# Antibody mutations at the CHCHD7 interface

The target is human coiled-coil-helix-coiled-coil-helix domain-containing protein 7 (CHCHD7).

Target sequence: MPSVTQRLRDPDINPCLSESDASTRCLDENNYDRERCSTYFLRYKNCRRFWNSIVMQRRKNGVKPFMPTAAERDEILRAVGNMPY

Starting antibody Fv, numbered sequentially along each chain: VH: EVQLVESGAEVKKPGSSVKVSCKASGGTFSSYAISWVRQAPGQGPEWMGMIIPIFYRAKYAQKFQGRVTITADDFAGTVYMELSSLRSEDTAMYYCARDDASKFDYFDVWGKGTTVTVSS VL: QSVLTQPPSVSAAPGQKVTISCSGSSSNIGNNYVNWYQQLPGTAPKLLIYDNNKRPSGIPDRFSGSKSGTSATLGITGLQTGDEANYYCGTWDRLLYDGVVFGGGTKLTVL

Folding the sequences together gives this model.
């Protein structure tokens, strides 16, 4: 079974890698001042919430894979119109 | 109010490893950092490192780089610290501690601590 | 040897005032906030002062903190026997240690 770290770095499990990397880059650039990085932390949380809701909808409707592929995620974001996170 | 609880006391031989857990009451750690701080008898606290569980991002004190590993299971609400190649000077009380969510440089919540004794 | 230097002990009578110093360098105290912890016998440390001079909720105003240059000071007025404890300064070090560093502690005795 892959480790928690490996799963969080797998784009097919974690669709929010760029948001995670932005958050940790902000910490590195601001000497771990979380207050300066709160917007990035919030963006990551919202990203996870959005895609988890999509996964739940696809589970309910029997659509596989439950986590959309990168191409499917691009299509979903395009259809939403405004960035949801 | 969050409370932190470390796993039970350990007695270890030199050269072995120890893994201590820290569990938060009430679930996950959110975006807080969890640090491990040890205190040898009669001495001051010594910061070992931290993890931000939601990013699985660990940072280690220079002294412990290469000997300490801090991991998290955010679903279990648990953080772990593993210290390898134990020596007698690693005998100490080990605490997990949490910041107040604004900075990673002070600790407003501390566990009760757990003793690790390294003896032959 | 501790990165931050504190006197090993201080003492004063009940009702009096005491100060506890903490000396560091530009890579720690000089450019970073200083925090203070109280450790009563047999207990975990407890946050007493953060961000140089701020008190968490529940800490009385007879505890105060200040910083000048590469040194910080904890002040305690109206000493009580319950203040008998070890006191530690802590801060972030941005150079050699690249993380949190603490003083070696000061034992306060209330005579």

All structures and effects on binding described here are computed predictions, not laboratory measurements.

## Heavy CDR-H1 and CDR-H2, with light CDR-L3

Does heavy S31→D / light W92→L make the complex less stable?

Prediction: Yes, it becomes less stable. Heavy D31 rests against target K45, which the serine only grazed. However, light L92 loses the tryptophan's faint contact with target Y32, and heavy M50 and K59 leave that ring too. Uncovering it may be the cost, though neither mutation is tested alone. The starting antibody remains the working design.

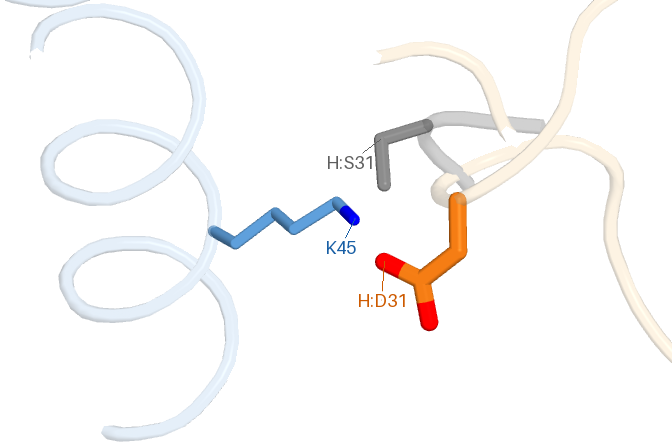
Heavy S31→D beside target K45, with the old binder overlaid on the new pose (old side chain gray, new orange, target residues blue). Each close-up shows one of several predicted models, with close polar atoms joined by dashes; a bond that most other predictions lack is treated as absent in the text.

Does heavy S31→R / heavy R57→H help or hurt binding?

Prediction: Neither. Heavy H57 stays against target T24 and Y32, and replaces the arginine's salt bridge to target D28 with a hydrogen bond. Heavy R31 only brushes target R34, while heavy K103 gains a salt bridge to target E35. Gains and losses may cancel, and the working design is unchanged.

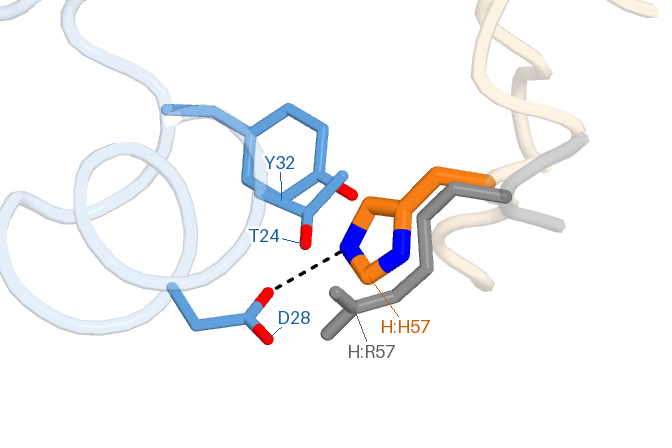
Heavy R57→H with target T24, D28 and Y32.

Does heavy Y56→G / heavy R57→K / light L95→S make a better or a worse binder?

Prediction: A better binder. Heavy G56 gives up the tyrosine's packing against target V4 and T5 and just reaches target L8. Heavy K57 keeps the salt bridge to target D28 and lies against target T24 and Y32. Light position 95 has no consistent contact before or after.

Elsewhere, the heavy I54 backbone gains a hydrogen bond to target Y44, and light W92 settles against target Y32. Glycine may let the loop sit more comfortably, but no single mutation can be credited. This variant becomes the working design.

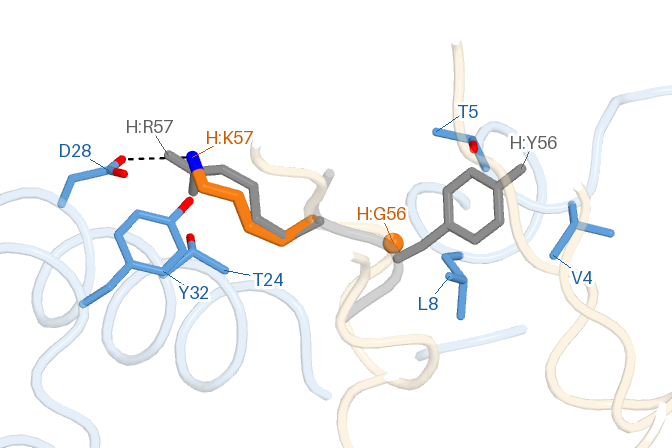
Heavy Y56→G / heavy R57→K with target V4, T5, L8, T24, D28 and Y32.

Does heavy F55→M / heavy G56→Y / light S95→L destabilize the association?

Prediction: Yes, severely. The antibody can no longer be placed reliably on the target, so its new contacts are unknown. In the working design, which is retained, heavy F55 fits against target S20, S23, T24, F41 and Y44. The other two mutations restore starting residues, making loss of this ring a plausible but unproven cause.

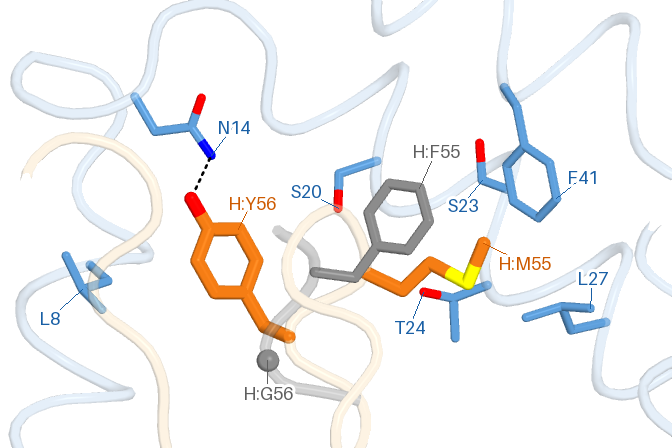
Heavy F55→M / heavy G56→Y with target residues including S20, S23, T24 and F41.

## The loops around target N31 to E35

Is binding helped or hurt by light D98→S?

Prediction: Neither. The serine hydrogen-bonds to target N31, which the aspartate hardly reached, but light R94 loses its bond to that residue's backbone. Heavy D73 gains a salt bridge to target R7, while heavy F104 trades packing against target R34 for a backbone hydrogen bond. The exchanges appear to balance, and the mutation is not kept.

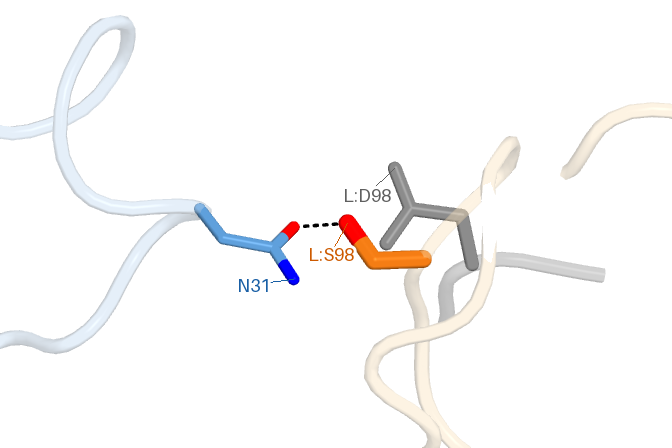
Light D98→S beside target N31.

Is the binder better or worse with light D98→N?

Prediction: Worse. Like the aspartate, the asparagine merely skims target N31. Heavy S102 gains a backbone hydrogen bond to target R34, but heavy K103 also brings its positive charge near that arginine. Repulsion there may contribute, since the mutated site itself explains little. The working design stands.

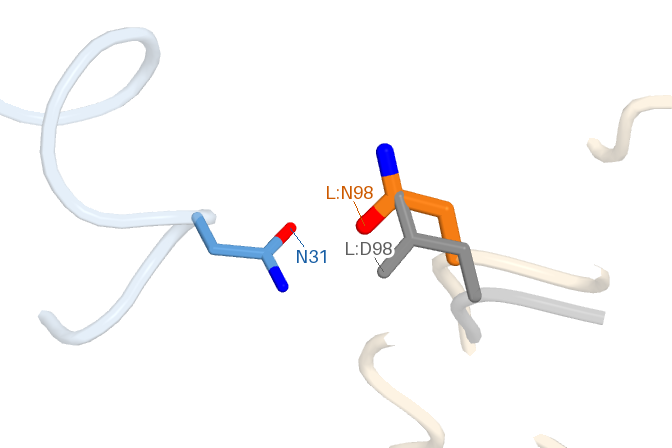
Light D98→N beside target N31.

Does heavy F104→E make the association less stable?

Prediction: Yes, stability falls. The phenylalanine lay against target L27, Y32 and R34. The glutamate hydrogen-bonds to the target R34 backbone but sits near acidic target D33 and E35, and light W92 loses its packing against target Y32. Exchanging a nonpolar ring for a repelled charge probably explains the decline, and heavy F104 stays.

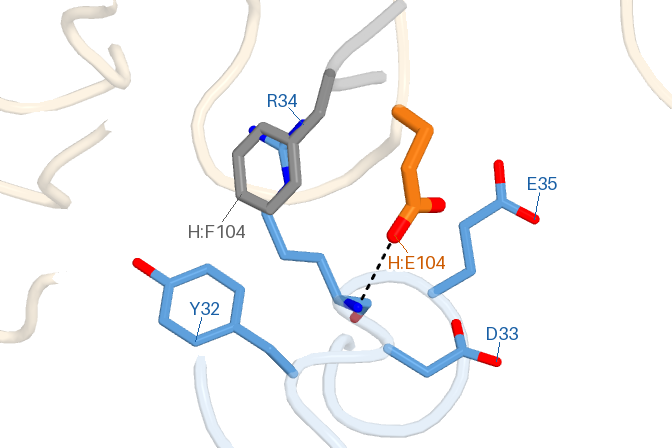
Heavy F104→E with target Y32, D33, R34 and E35, the old binder overlaid on the new pose.

Does heavy G56→Y / heavy K57→Q / light S95→L help or hurt binding?

Prediction: It hurts greatly. No dependable bound arrangement emerges, so new contacts cannot be read. Neutral glutamine cannot reproduce the salt bridge from heavy K57 to target D28. Yet this variant shares its other two mutations with the earlier severe drop, so they may matter as well. None is carried forward.

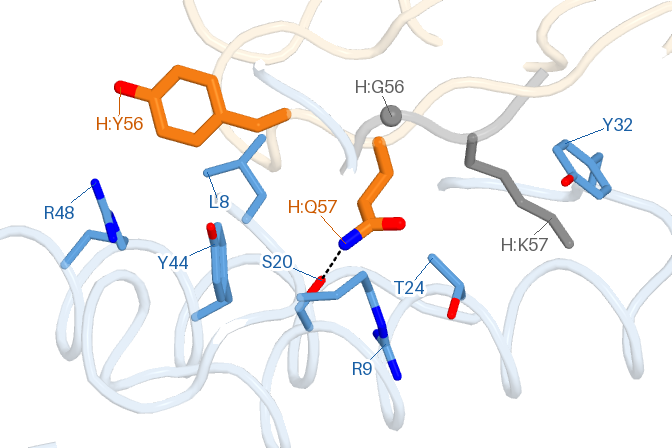
Heavy G56→Y / heavy K57→Q with target residues including L8, T24, Y32 and Y44.

Would light D98→A give a better or a worse binder?

Prediction: A better one. Contact with target N31 remains marginal, and the changes lie elsewhere. Light R94 trades its hydrogen bond to the target N31 backbone for a salt bridge with target D33. Heavy M50 replaces heavy F104 against target R34, and the heavy A58 backbone bonds to target Y32.

Charge removal alone cannot explain this, because serine and asparagine also remove it. A small nonpolar side chain may let the loop settle differently. Light A98 joins the working design.

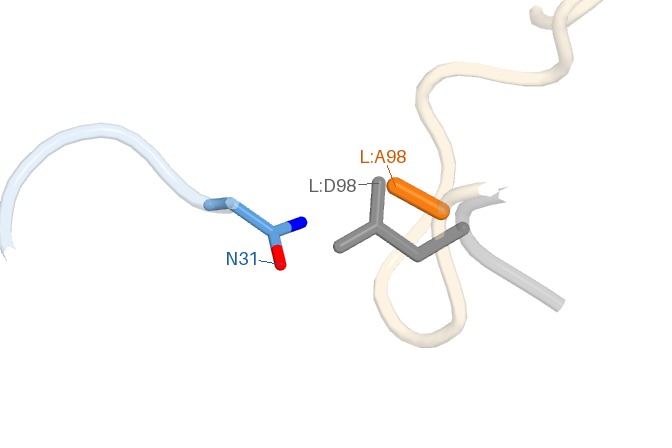
Light D98→A beside target N31, the old binder overlaid on the new pose.

## Heavy CDR-H3

Is the complex less stable with heavy A101→T?

Prediction: Yes, it is less stable. The alanine lightly touched target R34 and F41, whereas the threonine makes a backbone hydrogen bond to target R34. Heavy M50 loses its packing against that arginine as heavy F104 regains it. These mixed changes offer no clear explanation, and the variant is set aside.

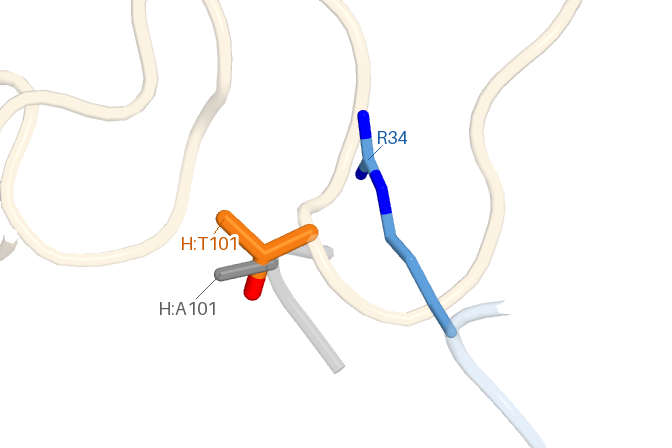
Heavy A101→T beside target R34.

Does heavy A101→W hurt binding or help it?

Prediction: It helps. Tryptophan spreads across target F41, Y44 and K45, a helical surface mostly beyond alanine's reach. Its broad ring likely suits the two aromatics and the lysine's hydrocarbon stem, outweighing the contact heavy F55 loses with target F41. Heavy W101 enters the working design.

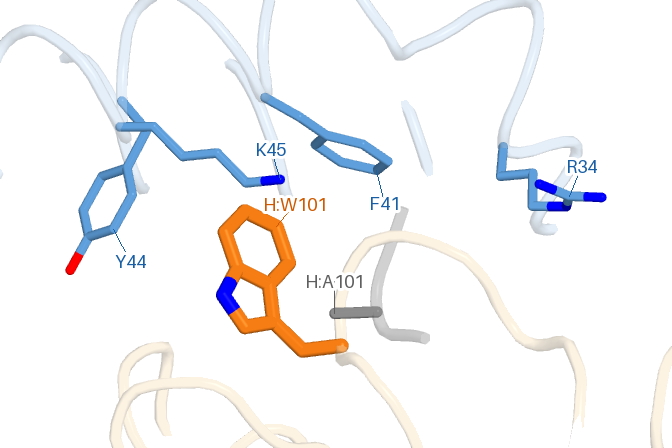
Heavy A101→W with target R34, F41, Y44 and K45.

Does heavy W101→M / heavy S102→D / heavy K103→E yield a better or a worse binder?

Prediction: A worse binder. Heavy M101 still meets target F41 and K45 but misses target Y44. Heavy D102 turns a hydrogen bond with target K45 into a salt bridge, while heavy E103 puts negative charge beside target E35. Heavy framework residues D73 and F75 also lose hold of target R7. Reduced packing and repulsion may both contribute, and the working design is unchanged.

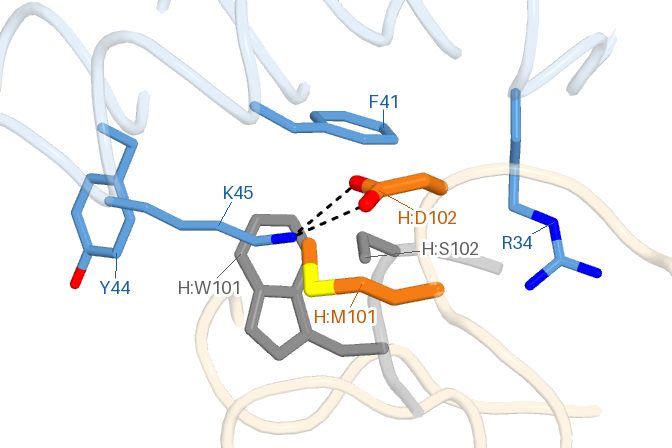
Heavy W101→M / heavy S102→D with target R34, F41, Y44 and K45.

## Heavy CDR-H2 beside target Y32

Does heavy K59→F destabilize the complex?

Prediction: No, stability is about the same. Phenylalanine keeps the lysine's contact with target Y32 and adds target L27, but heavy M50 slips off the tyrosine. Packing seems to be redistributed without net benefit, so heavy K59 stays.

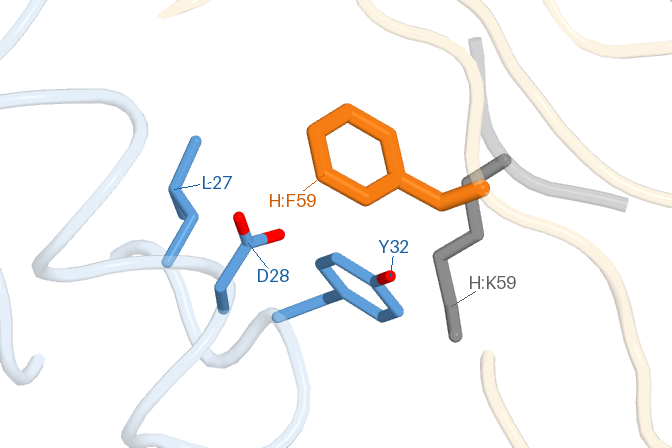
Heavy K59→F with target L27, D28 and Y32.

Is heavy K57→N a help or a hindrance to binding?

Prediction: Neither. Asparagine loses the salt bridge to target D28, but stays against target T24 and Y32 and adds hydrogen bonds to the latter. The bridge thus appears replaceable, and its loss alone probably does not explain the glutamine variant's large drop. The working design keeps heavy K57.

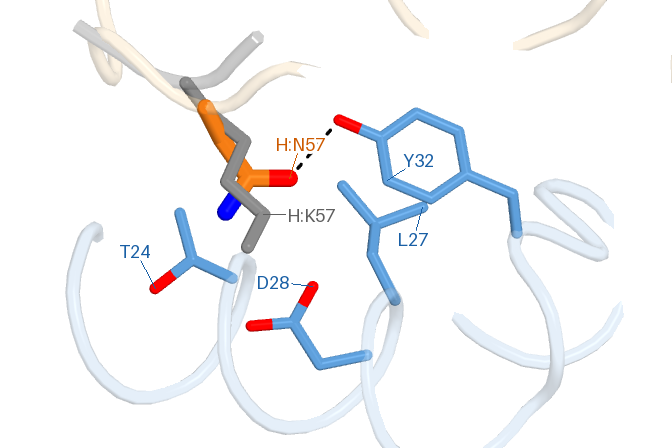
Heavy K57→N with target T24, L27, D28 and Y32.

## The whole interface

The best design overall carries heavy Y56→G / heavy R57→K / heavy A101→W / light L95→S / light D98→A. It is predicted to bind far better than the start, with a confidently modelled interface.

Final sequence: VH: EVQLVESGAEVKKPGSSVKVSCKASGGTFSSYAISWVRQAPGQGPEWMGMIIPIFGKAKYAQKFQGRVTITADDFAGTVYMELSSLRSEDTAMYYCARDDWSKFDYFDVWGKGTTVTVSS VL: QSVLTQPPSVSAAPGQKVTISCSGSSSNIGNNYVNWYQQLPGTAPKLLIYDNNKRPSGIPDRFSGSKSGTSATLGITGLQTGDEANYYCGTWDRSLYAGVVFGGGTKLTVL

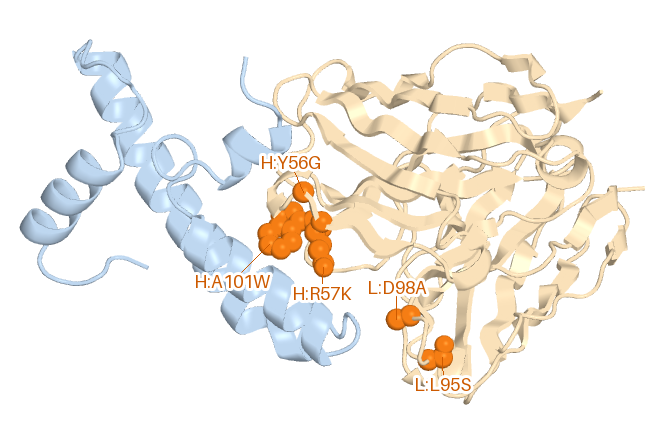
The final complex, with target pale blue, binder pale orange and side chains that differ from the start as orange spheres.

The predictions favor aromatic side chains on three target patches: heavy F55 on target S20, S23, T24 and Y44; heavy W101 on target F41, Y44 and K45; and heavy F104 on target L27, Y32 and R34. Heavy M50, K57 and K59 and light W92 also surround target Y32.

Salt bridges join heavy K57 to target D28, heavy D73 to target R7, and light R94 to target D33 and E35, although a hydrogen-bonding asparagine does comparably at heavy position 57. Alanine is favored at light position 98, while heavy G56 and light S95 are supported only in combination with heavy K57.

The predictions argue against shrinking the interface's aromatic side chains, uncovering target Y32, or placing acidic residues at heavy positions 103 and 104, near target E35.